# Antibody swaps against a bacterial cupin domain protein

The target is a bacterial cupin domain protein: MPRYHLIDIPSLPGIECPCGTARRAFVDVDAFPGTLHVTDISSDAQVHYHKEHTETYYILECGPEAALELDGERVPVKAGAACVIPPGVRHRAVGAMKVLIVCLPEFDEADEHFD

The starting antibody Fv, numbered sequentially along each chain: VH: EVQLVESGGGLVQPGGSLRLSCAASGFYFKLTKMNWVRQAPGKGLEWVGEILTKRRGYTTHYAESVKGRFTISRDDSKNSLYLQMNSLKTEDTAVYYCARNDRGKSGSSGHGRYLDPWGQGTTVTVSS VL: DIVMTQTPLSLSVTPGQPASISCKSSQSLEPRPGVYLLNWVLQKPGQSPQRLIYEASKRSSGVPDRFSGSGSGTDFTLKISRVEAEDVGVYYCMQSLDGITFGQGTKLEIK

Here is the predicted structure of the unmutated complex.
């Protein structure tokens, strides 16, 4: 059993999602209680929320019009911005961006809800 | 490249049993709901059932035509989906496909079943 | 169970002409406004099924724009603006709101 896990995220399968393309890391790592994602957001995503997990966003790259919509408030962001999004918070990314997302506990598409 | 490869089909007598396998690659199998669908010769497609993820307790749902006789299971360490078929009937004769639940670019809720891709199928023939 | 009814069950079309396939569900496929859990699946001769249209009108990646889907509630339509020889096969509508149910299939042939 390795004492650590190091991966090359760009080499992971790209999966289409509502907002663009996601690469999901550490899915099979039992010692990690969540999942880590690099998501290329190519268009405005729909507003959604989660009932069970917390998402943390870290903006890797984005254009000048990039923002997070959080409970109806549009908050401009730039590379280096970070946001913890607890269960219940309505959110979406606005504009094209590349985002590091940590889901705790692990990602589950059944925990994605819409009004 | 996403791939689904079914195996284990064959000829079996009514009342017999058979176990089908589906080997998956190219996607995050552990995070993905999986399905079985069948097609009787010269007929249309019929959903057999689904299995949810470990986080959802590996819960299964079945079509009424197979409930109580078929069991879907999975082994996430082997990226494999299984269909145990018991008490087989001649009407169970079909090509059996496994299929991934893929949301694609859908903005719908997570309860939709968007089967893509499908495997190549494995043929089960139930006859005397 | 949600019953899916396709018409026609068979089409014979001259290359270059349009084709239209209807699908009706026994209950609404709209879990929320503007979202329809209706898919179209194509099975070409000797091949596995493949998803063509999802959410009534959204084309899957790689599907030509001559394919279009429309409809709402319980009534849905797949149209092919100009049928080509490669379009032959059986087209199924599929609901995914409550379990999965397929229509009977529509066989498209070139005449």
């Amino acid at each position: 059993m390795p004492r650590y896990h190091l991966i090359d995220i760009p080499s992971l399968p790209g999966i289409e999602c509502p907002c663009g393309t996601a690469r999901r890391a550490f899915v099979d790592v039992d010692a990690f209680p969540g999942t880590l994602h690099v998501t290329d957001i190519s268009s405005d995503a729909q507003v959604h929320y989660h009932k069970e997990h917390t998402e943390t966003y870290y903006i890797l790259e984005c254009g000048p019009e990039a923002a997070l919509e959080l409970d109806g408030e549009r908050v401009p962001v730039k590379a280096g911005a970070a946001c913890v999004i607890p269960p219940g918070v309505r959110h979406r990314a606005v504009g094209a961006m590349k985002v590091l997302i940590v889901c705790l506990p692990e990602f589950d598409e059944a925990d994605e809800h819409f009004d | 490249e996403v791939q689904l490869v079914e195996s284990g089909g064959g000829l079996v007598q009514p009342g017999g049993s058979l176990r089908l396998s589906c080997a998956a690659s190219g996607f995050y199998f552990k995070l993905t709901k999986m399905n079985w669908v069948r097609q009787a010769p010269g007929k249309g497609l019929e959903w057999v059932g689904e299995i949810l993820t470990k986080r959802r307790g590996y819960t299964t749902h079945y079509a009424e035509s197979v409930k109580g006789r078929f069991t879907i299971s999975r082994d996430d360490s082997k990226n494999s989906l299984y269909l145990q078929m018991n008490s087989l009937k001649t009407e169970d004769t079909a090509v059996y496909y496994c299929a991934r639940n893929d949301r694609g670019k859908s903005g719908s809720s997570g309860h939709g079943r968007y089967l893509d891709p499908w495997g190549q199928g494995t043929t089960v023939t139930v006859s005397s | 169970d949600i019953v899916m009814t396709q018409t026609p069950l068979s089409l014979s079309v001259t290359p270059g002409q349009p084709a239209s396939i209807s699908c009706k569900s026994s209950q609404s496929l709209e879990p929320r406004p503007g979202v329809y859990l209706l898919n179209w699946v194509l099975q070409k001769p000797g091949q596995s099924p493949q998803r063509l249209i999802y959410e009534a009108s959204k084309r899957s990646s790689g599907v030509p724009d001559r394919f279009s889907g429309s409809g709402s509630g319980t009534d849905f339509t797949l149209k092919i603006s100009r049928v080509e020889a490669e379009d032959v096969g059986v087209y199924y509508c599929m609901q995914s709101l409550d379990g999965i149910t397929f229509g009977q299939g529509t066989k498209l042939e070139i005449k």

All structures and binding effects described here are predicted by computer, not measured in a lab.

## The heavy chain loops

What happens with heavy Lys105 to Arg and Gly107 to Ser? In CDR-H3, the lysine rests against target Glu16, while the glycine grazes target Pro18 and Phe114.

Prediction: The pair is expected to hurt, so the starting design remains the current lead. The variant has no reliable placement on the target, suggesting that preserving charge is not enough.

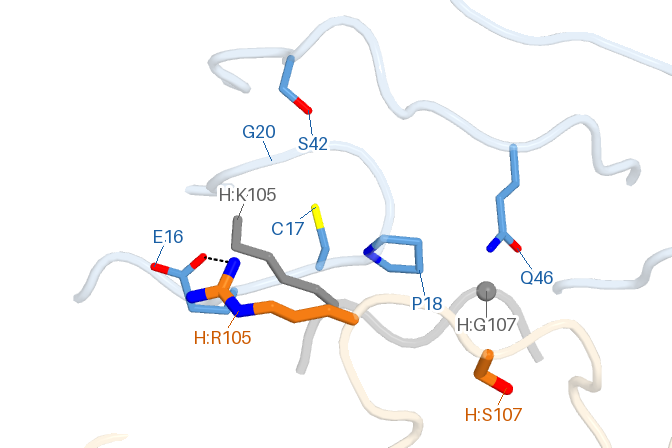
Heavy Lys105 to Arg and Gly107 to Ser, with old side chains gray, new ones orange, and target residues including Glu16 and Pro18 blue. The close-ups each come from a single predicted structure, whose polar contacts are dashed; the description keeps to bonds found in a majority of the models.

How do heavy Leu31 to Phe and Lys33 to Phe fare? In CDR-H1, the leucine lies against target Val27, and the lysine has no consistent partner.

Prediction: They are predicted to be strongly deleterious and are dropped. No clear binding mode emerges; the rings may crowd the loop.

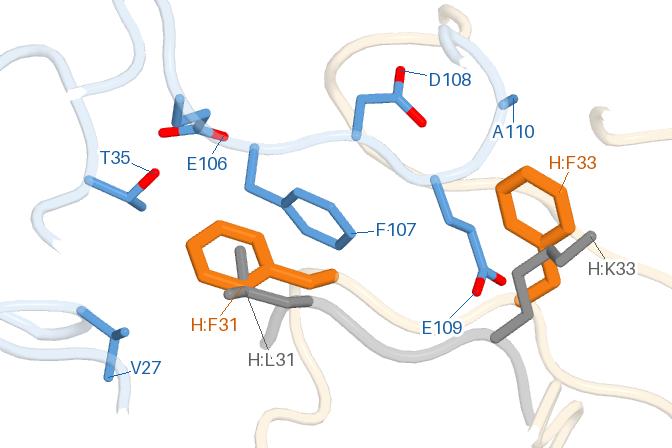
Heavy Leu31 to Phe and Lys33 to Phe, with target Val27 and Phe107.

What about heavy Thr53 to Ile alone? This CDR-H2 threonine only brushes target Asp108.

Prediction: The swap is expected to hurt and is left behind. The complex becomes uncertain, perhaps because a small polar residue suits this acidic neighbourhood better.

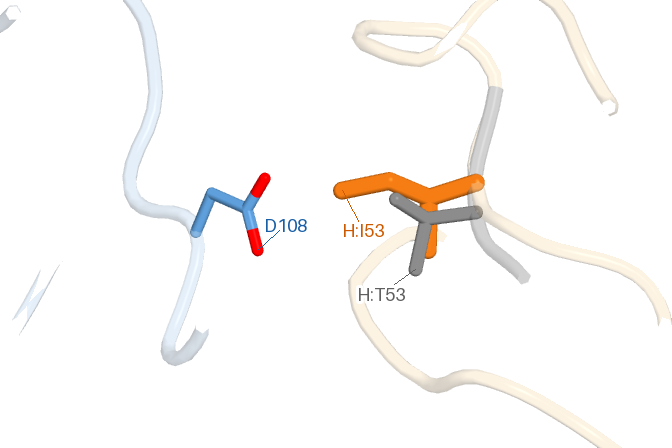
Heavy Thr53 to Ile, with target Asp108.

What follows from heavy Arg103 to Pro and Ser106 to Gly? The arginine lies along target Pro18 and Glu109 and forms a salt bridge with Glu112. The serine skims target Pro18.

Prediction: This variant is expected to hurt badly, and the lead stands. Its geometry is unresolved, but proline cannot make the salt bridge and may distort the loop.

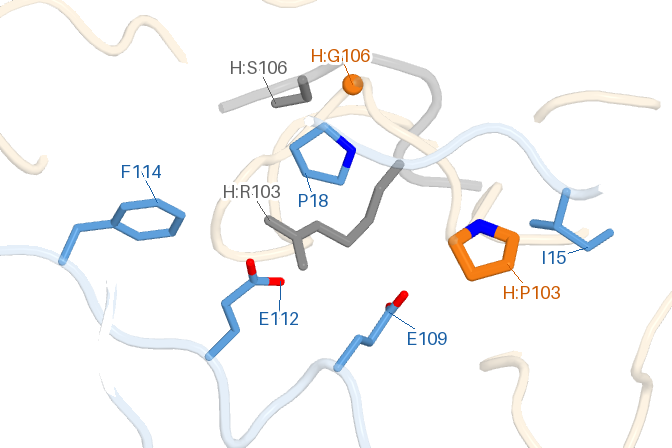
Heavy Arg103 to Pro and Ser106 to Gly, overlaid on the lead's pose with target Pro18 and Glu112.

And heavy Gly104 to Pro with Arg113 to Ala? The glycine lightly meets target Glu16, Cys17 and Pro18; the arginine makes no lasting contact.

Prediction: A strongly deleterious effect is predicted, and neither swap stays. No dependable complex forms, possibly because the loop needs glycine's flexibility or arginine's charge.

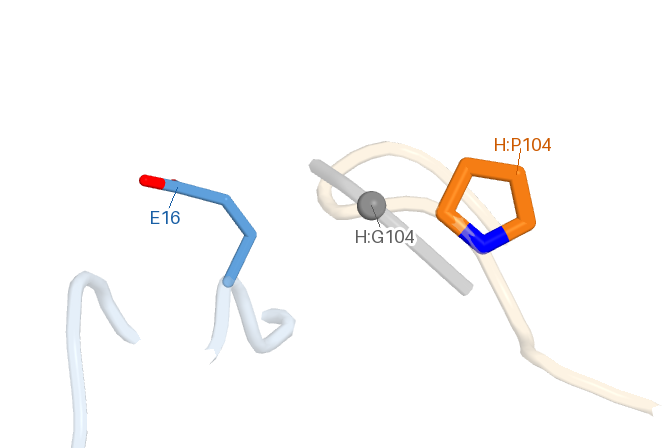
Heavy Gly104 to Pro, with target Glu16.

What does heavy Arg56 to His do? The arginine forms salt bridges with target Glu52 and Asp108.

Prediction: Alone, it is expected to hurt greatly, so arginine stays. The binding position is unclear, but histidine, shorter and mostly uncharged, probably cannot sustain those bridges.

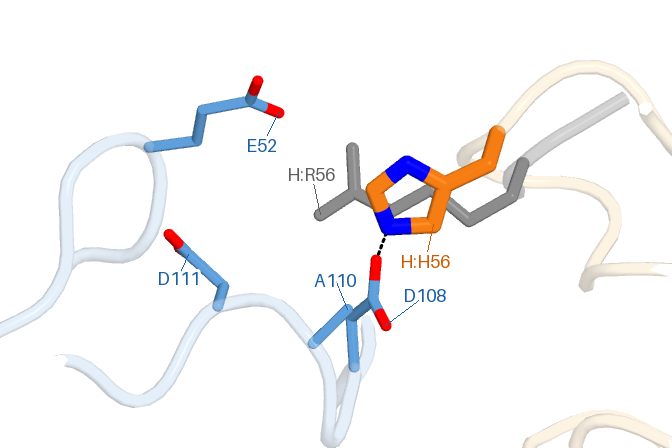
Heavy Arg56 to His, with target Glu52 and Asp108.

How about heavy Arg103 to Tyr and Lys105 to Phe? The arginine pairs with target Glu112, and the lysine leans on target Glu16.

Prediction: Together they are predicted to be highly deleterious and are discarded. The antibody finds no definite position, plausibly because these acidic surroundings favor positive charges over rings.

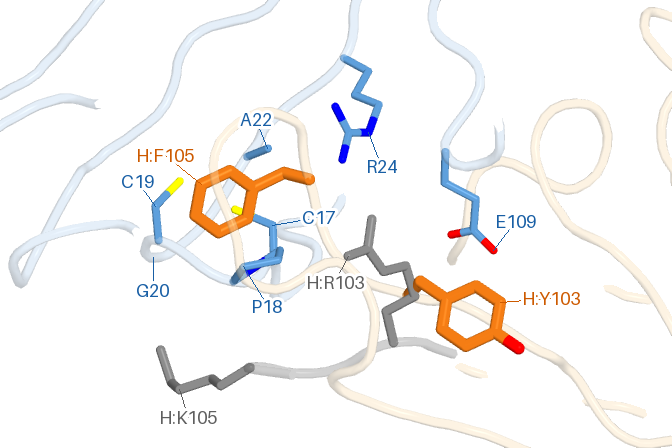
Heavy Arg103 to Tyr and Lys105 to Phe, overlaid on the lead's pose with target Pro18 and Glu109.

What comes of heavy Lys30 to Val and Arg55 to Ile? The lysine hydrogen bonds to target Val27's backbone and pairs with target Asp30. The arginine pairs with target Glu52, bonds to the Glu106 backbone and touches Asp108.

Prediction: The swaps are expected to hurt severely, leaving the lead unchanged. No trustworthy structure results, but neither new side chain can make those polar bonds, a likely cause.

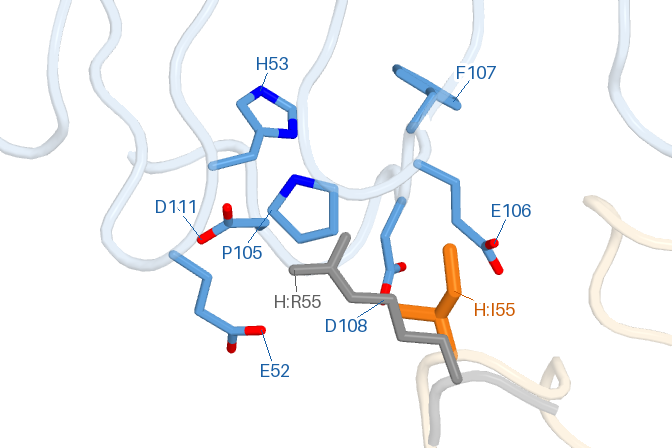
Heavy Arg55 to Ile, overlaid on the lead's pose with target Glu52 and Glu106.

What if heavy Gly104 to Pro accompanies Gly107 to Ser? Both glycines graze target Pro18.

Prediction: This pairing is predicted to be strongly deleterious and is set aside, its placement uncertain. Both variants with heavy Pro104 fare very poorly, casting suspicion on its rigid backbone without isolating it.

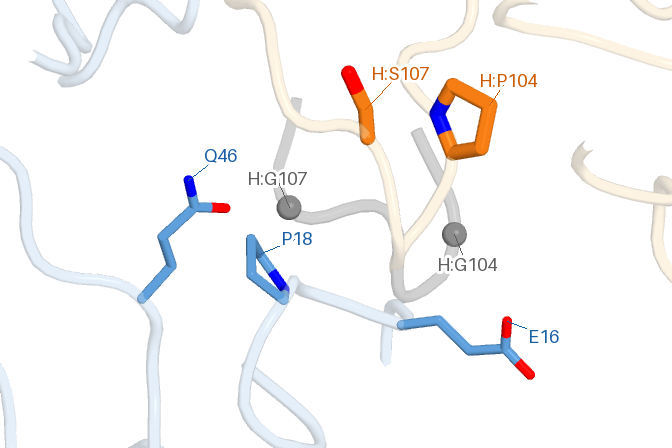
Heavy Gly104 to Pro and Gly107 to Ser, with target Glu16, Pro18 and Gln46.

Where do heavy Tyr28 to Gln and Leu31 to Val take the design? The tyrosine nestles against target Pro13, Ile15, Arg24 and Val27, hydrogen bonding to the Pro13 and Arg24 backbones. The leucine also meets target Val27.

Prediction: They are expected to hurt a great deal and are not kept. The fit is unresolved; smaller side chains probably cover this largely nonpolar patch poorly.

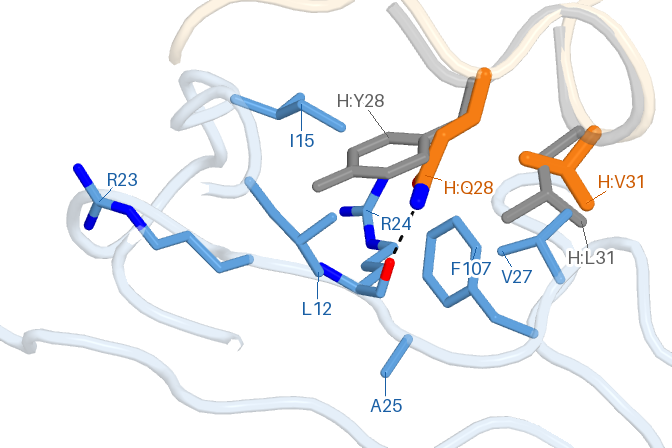
Heavy Tyr28 to Gln and Leu31 to Val, with target Ile15, Arg24 and Val27.

## Around target Glu16 and Pro18

What is the effect of light Ser61 to Ile? This CDR-L2 serine has no regular contact with the target.

Prediction: The swap is expected to help, and the variant becomes the current lead. Isoleucine just reaches target Glu16, while light Arg32 gains a hydrogen bond to target Asp115's backbone. Such small changes do not clearly explain the gain.

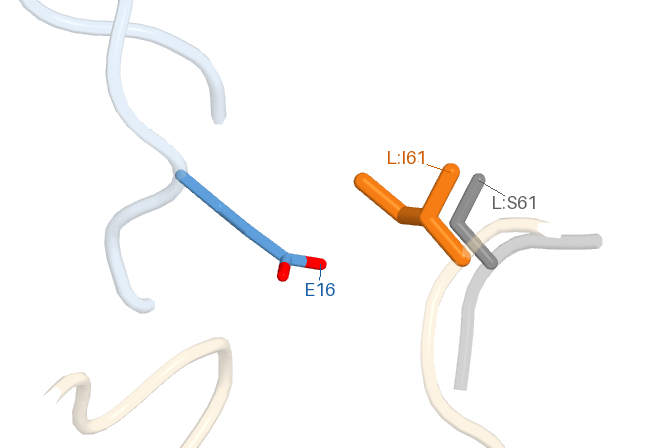
Light Ser61 to Ile, with target Glu16.

How does this lead respond to heavy Asp102 to His and Ser106 to Gly? The aspartate brushes target Glu16, and the serine target Pro18.

Prediction: The pair is predicted to be beneficial, and both carry forward. Heavy His102 lies against target Glu16 and hydrogen bonds to its backbone, while heavy Gly106 bonds backbone to backbone with target Pro18. Heavy Leu31 and His111 gain contact with target Phe107 and Ala110 respectively, though light Arg32 loses its new bond. Removing a negative charge beside a glutamate may help, as may a more flexible backbone.

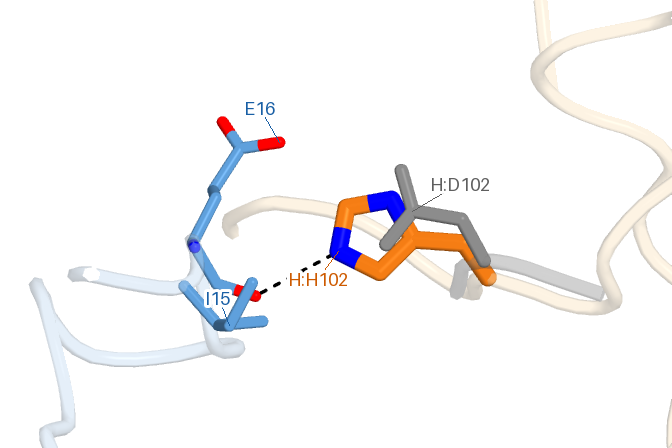
Heavy Asp102 to His, with target Ile15 and Glu16.

## The target's acidic tail and CDR-H3

What happens with heavy Arg55 to Tyr and light Arg32 to Tyr? The heavy arginine now bridges target Glu52 and Asp111, and the light one rests on target Phe114.

Prediction: The variant is expected to hurt sharply, so both arginines stay. It has no convincing binding mode. As with isoleucine at heavy position 55, lost salt bridges are a likely contributor.

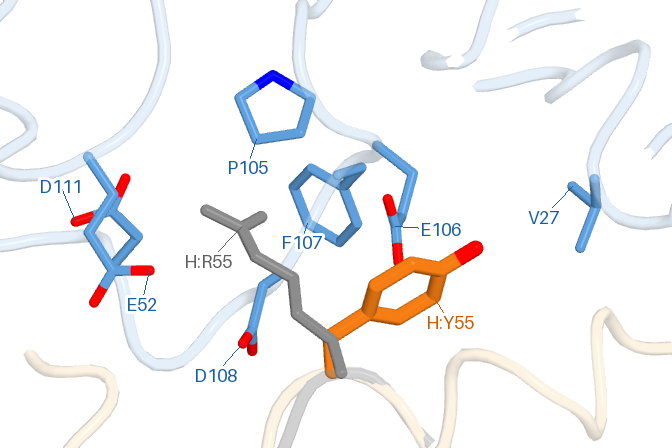
Heavy Arg55 to Tyr, overlaid on the lead's pose with target Glu52 and Asp111.

What about heavy Arg100 to Phe and Gly107 to Phe? The old residues make glancing contact with target Ile15 and Pro18 respectively.

Prediction: These are predicted to be highly deleterious, and the current lead holds. The arrangement is uncertain; bulky rings may not fit, or the lost charge may matter.

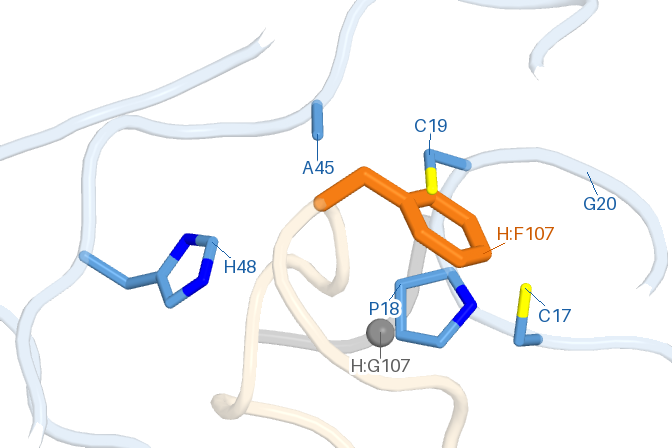
Heavy Gly107 to Phe, overlaid on the lead's pose with target Pro18 and Cys19.

How does heavy His111 to Asn combine with returning light Ile61 to Ser? The histidine sits against target Ala110, and the isoleucine now presses on target Glu16.

Prediction: The combination is predicted to be about neutral and is not adopted. Both contacts fade, while heavy Ser108 meets target Gln46 and light Arg32 hydrogen bonds to it, perhaps compensating.

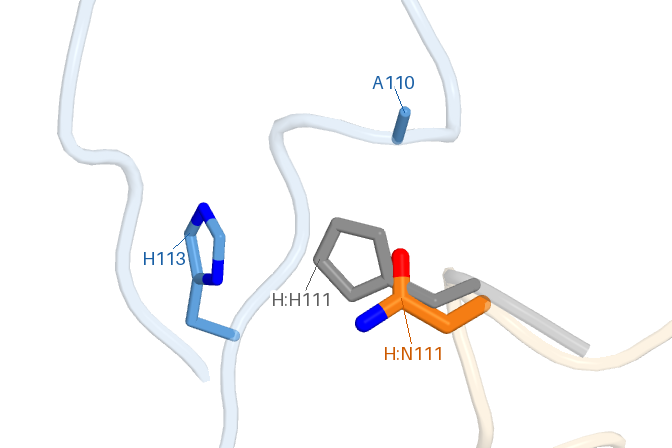
Heavy His111 to Asn, with target Ala110 and His113.

What do heavy Gly107 to Ser and His111 to Ile bring? The glycine skims target Pro18, and the histidine touches target Ala110.

Prediction: They are expected to help, giving a new lead. The serine only grazes target Pro18 and Gln46, and the isoleucine has no stable partner, so contacts do not explain the gain. Heavy Ser107 also appears in two losing variants, so its companion swaps or the surrounding design probably matter.

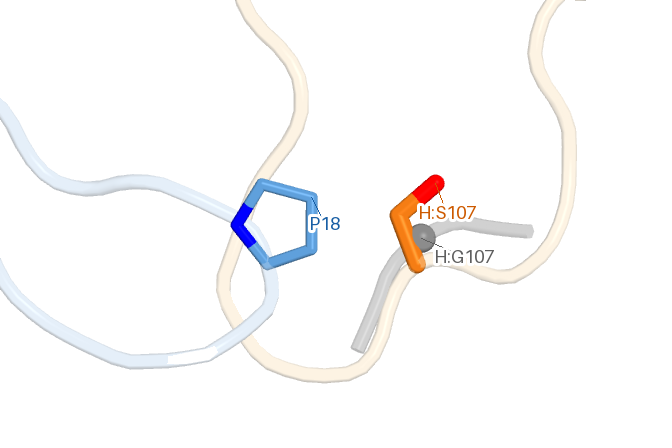
Heavy Gly107 to Ser, with target Pro18.

## The whole interface

That variant is the overall best, predicted to be far better than the start. It carries heavy Asp102 to His, Ser106 to Gly, Gly107 to Ser and His111 to Ile, plus light Ser61 to Ile.

Its sequence: VH: EVQLVESGGGLVQPGGSLRLSCAASGFYFKLTKMNWVRQAPGKGLEWVGEILTKRRGYTTHYAESVKGRFTISRDDSKNSLYLQMNSLKTEDTAVYYCARNHRGKGSSSGIGRYLDPWGQGTTVTVSS VL: DIVMTQTPLSLSVTPGQPASISCKSSQSLEPRPGVYLLNWVLQKPGQSPQRLIYEASKRSIGVPDRFSGSGSGTDFTLKISRVEAEDVGVYYCMQSLDGITFGQGTKLEIK

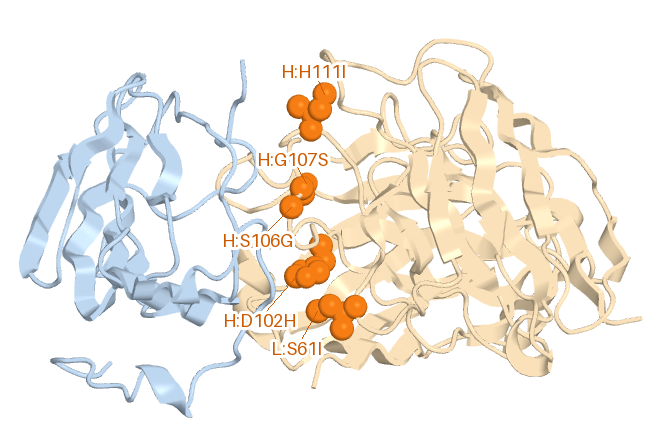
The final complex, with the target pale blue, the antibody pale orange and changed side chains as orange spheres.

The predictions favor long, positive side chains facing this target's acids: heavy Arg55 and Arg56 at target Glu52, Asp108 and Asp111, and heavy Arg103 at target Glu109 and Glu112. The evidence is clearest for heavy Arg56, the only one of these swapped alone.

They also favor keeping aromatic heavy Tyr28 against target Pro13, Ile15 and Arg24, heavy Lys30 and Leu31 at target Val27, and light Arg32 at target Phe114. Around target Glu16, the preferred set is heavy His102, heavy Lys105 and nonpolar light Ile61, with flexible heavy Gly106 bonding to target Pro18.

The changes to avoid, judging mostly from paired swaps, are neutralizing the salt-bridging residues, shrinking heavy Tyr28 and Leu31, putting isoleucine at heavy position 53, and adding proline to CDR-H3 or phenylalanine to CDR-H1 or CDR-H3.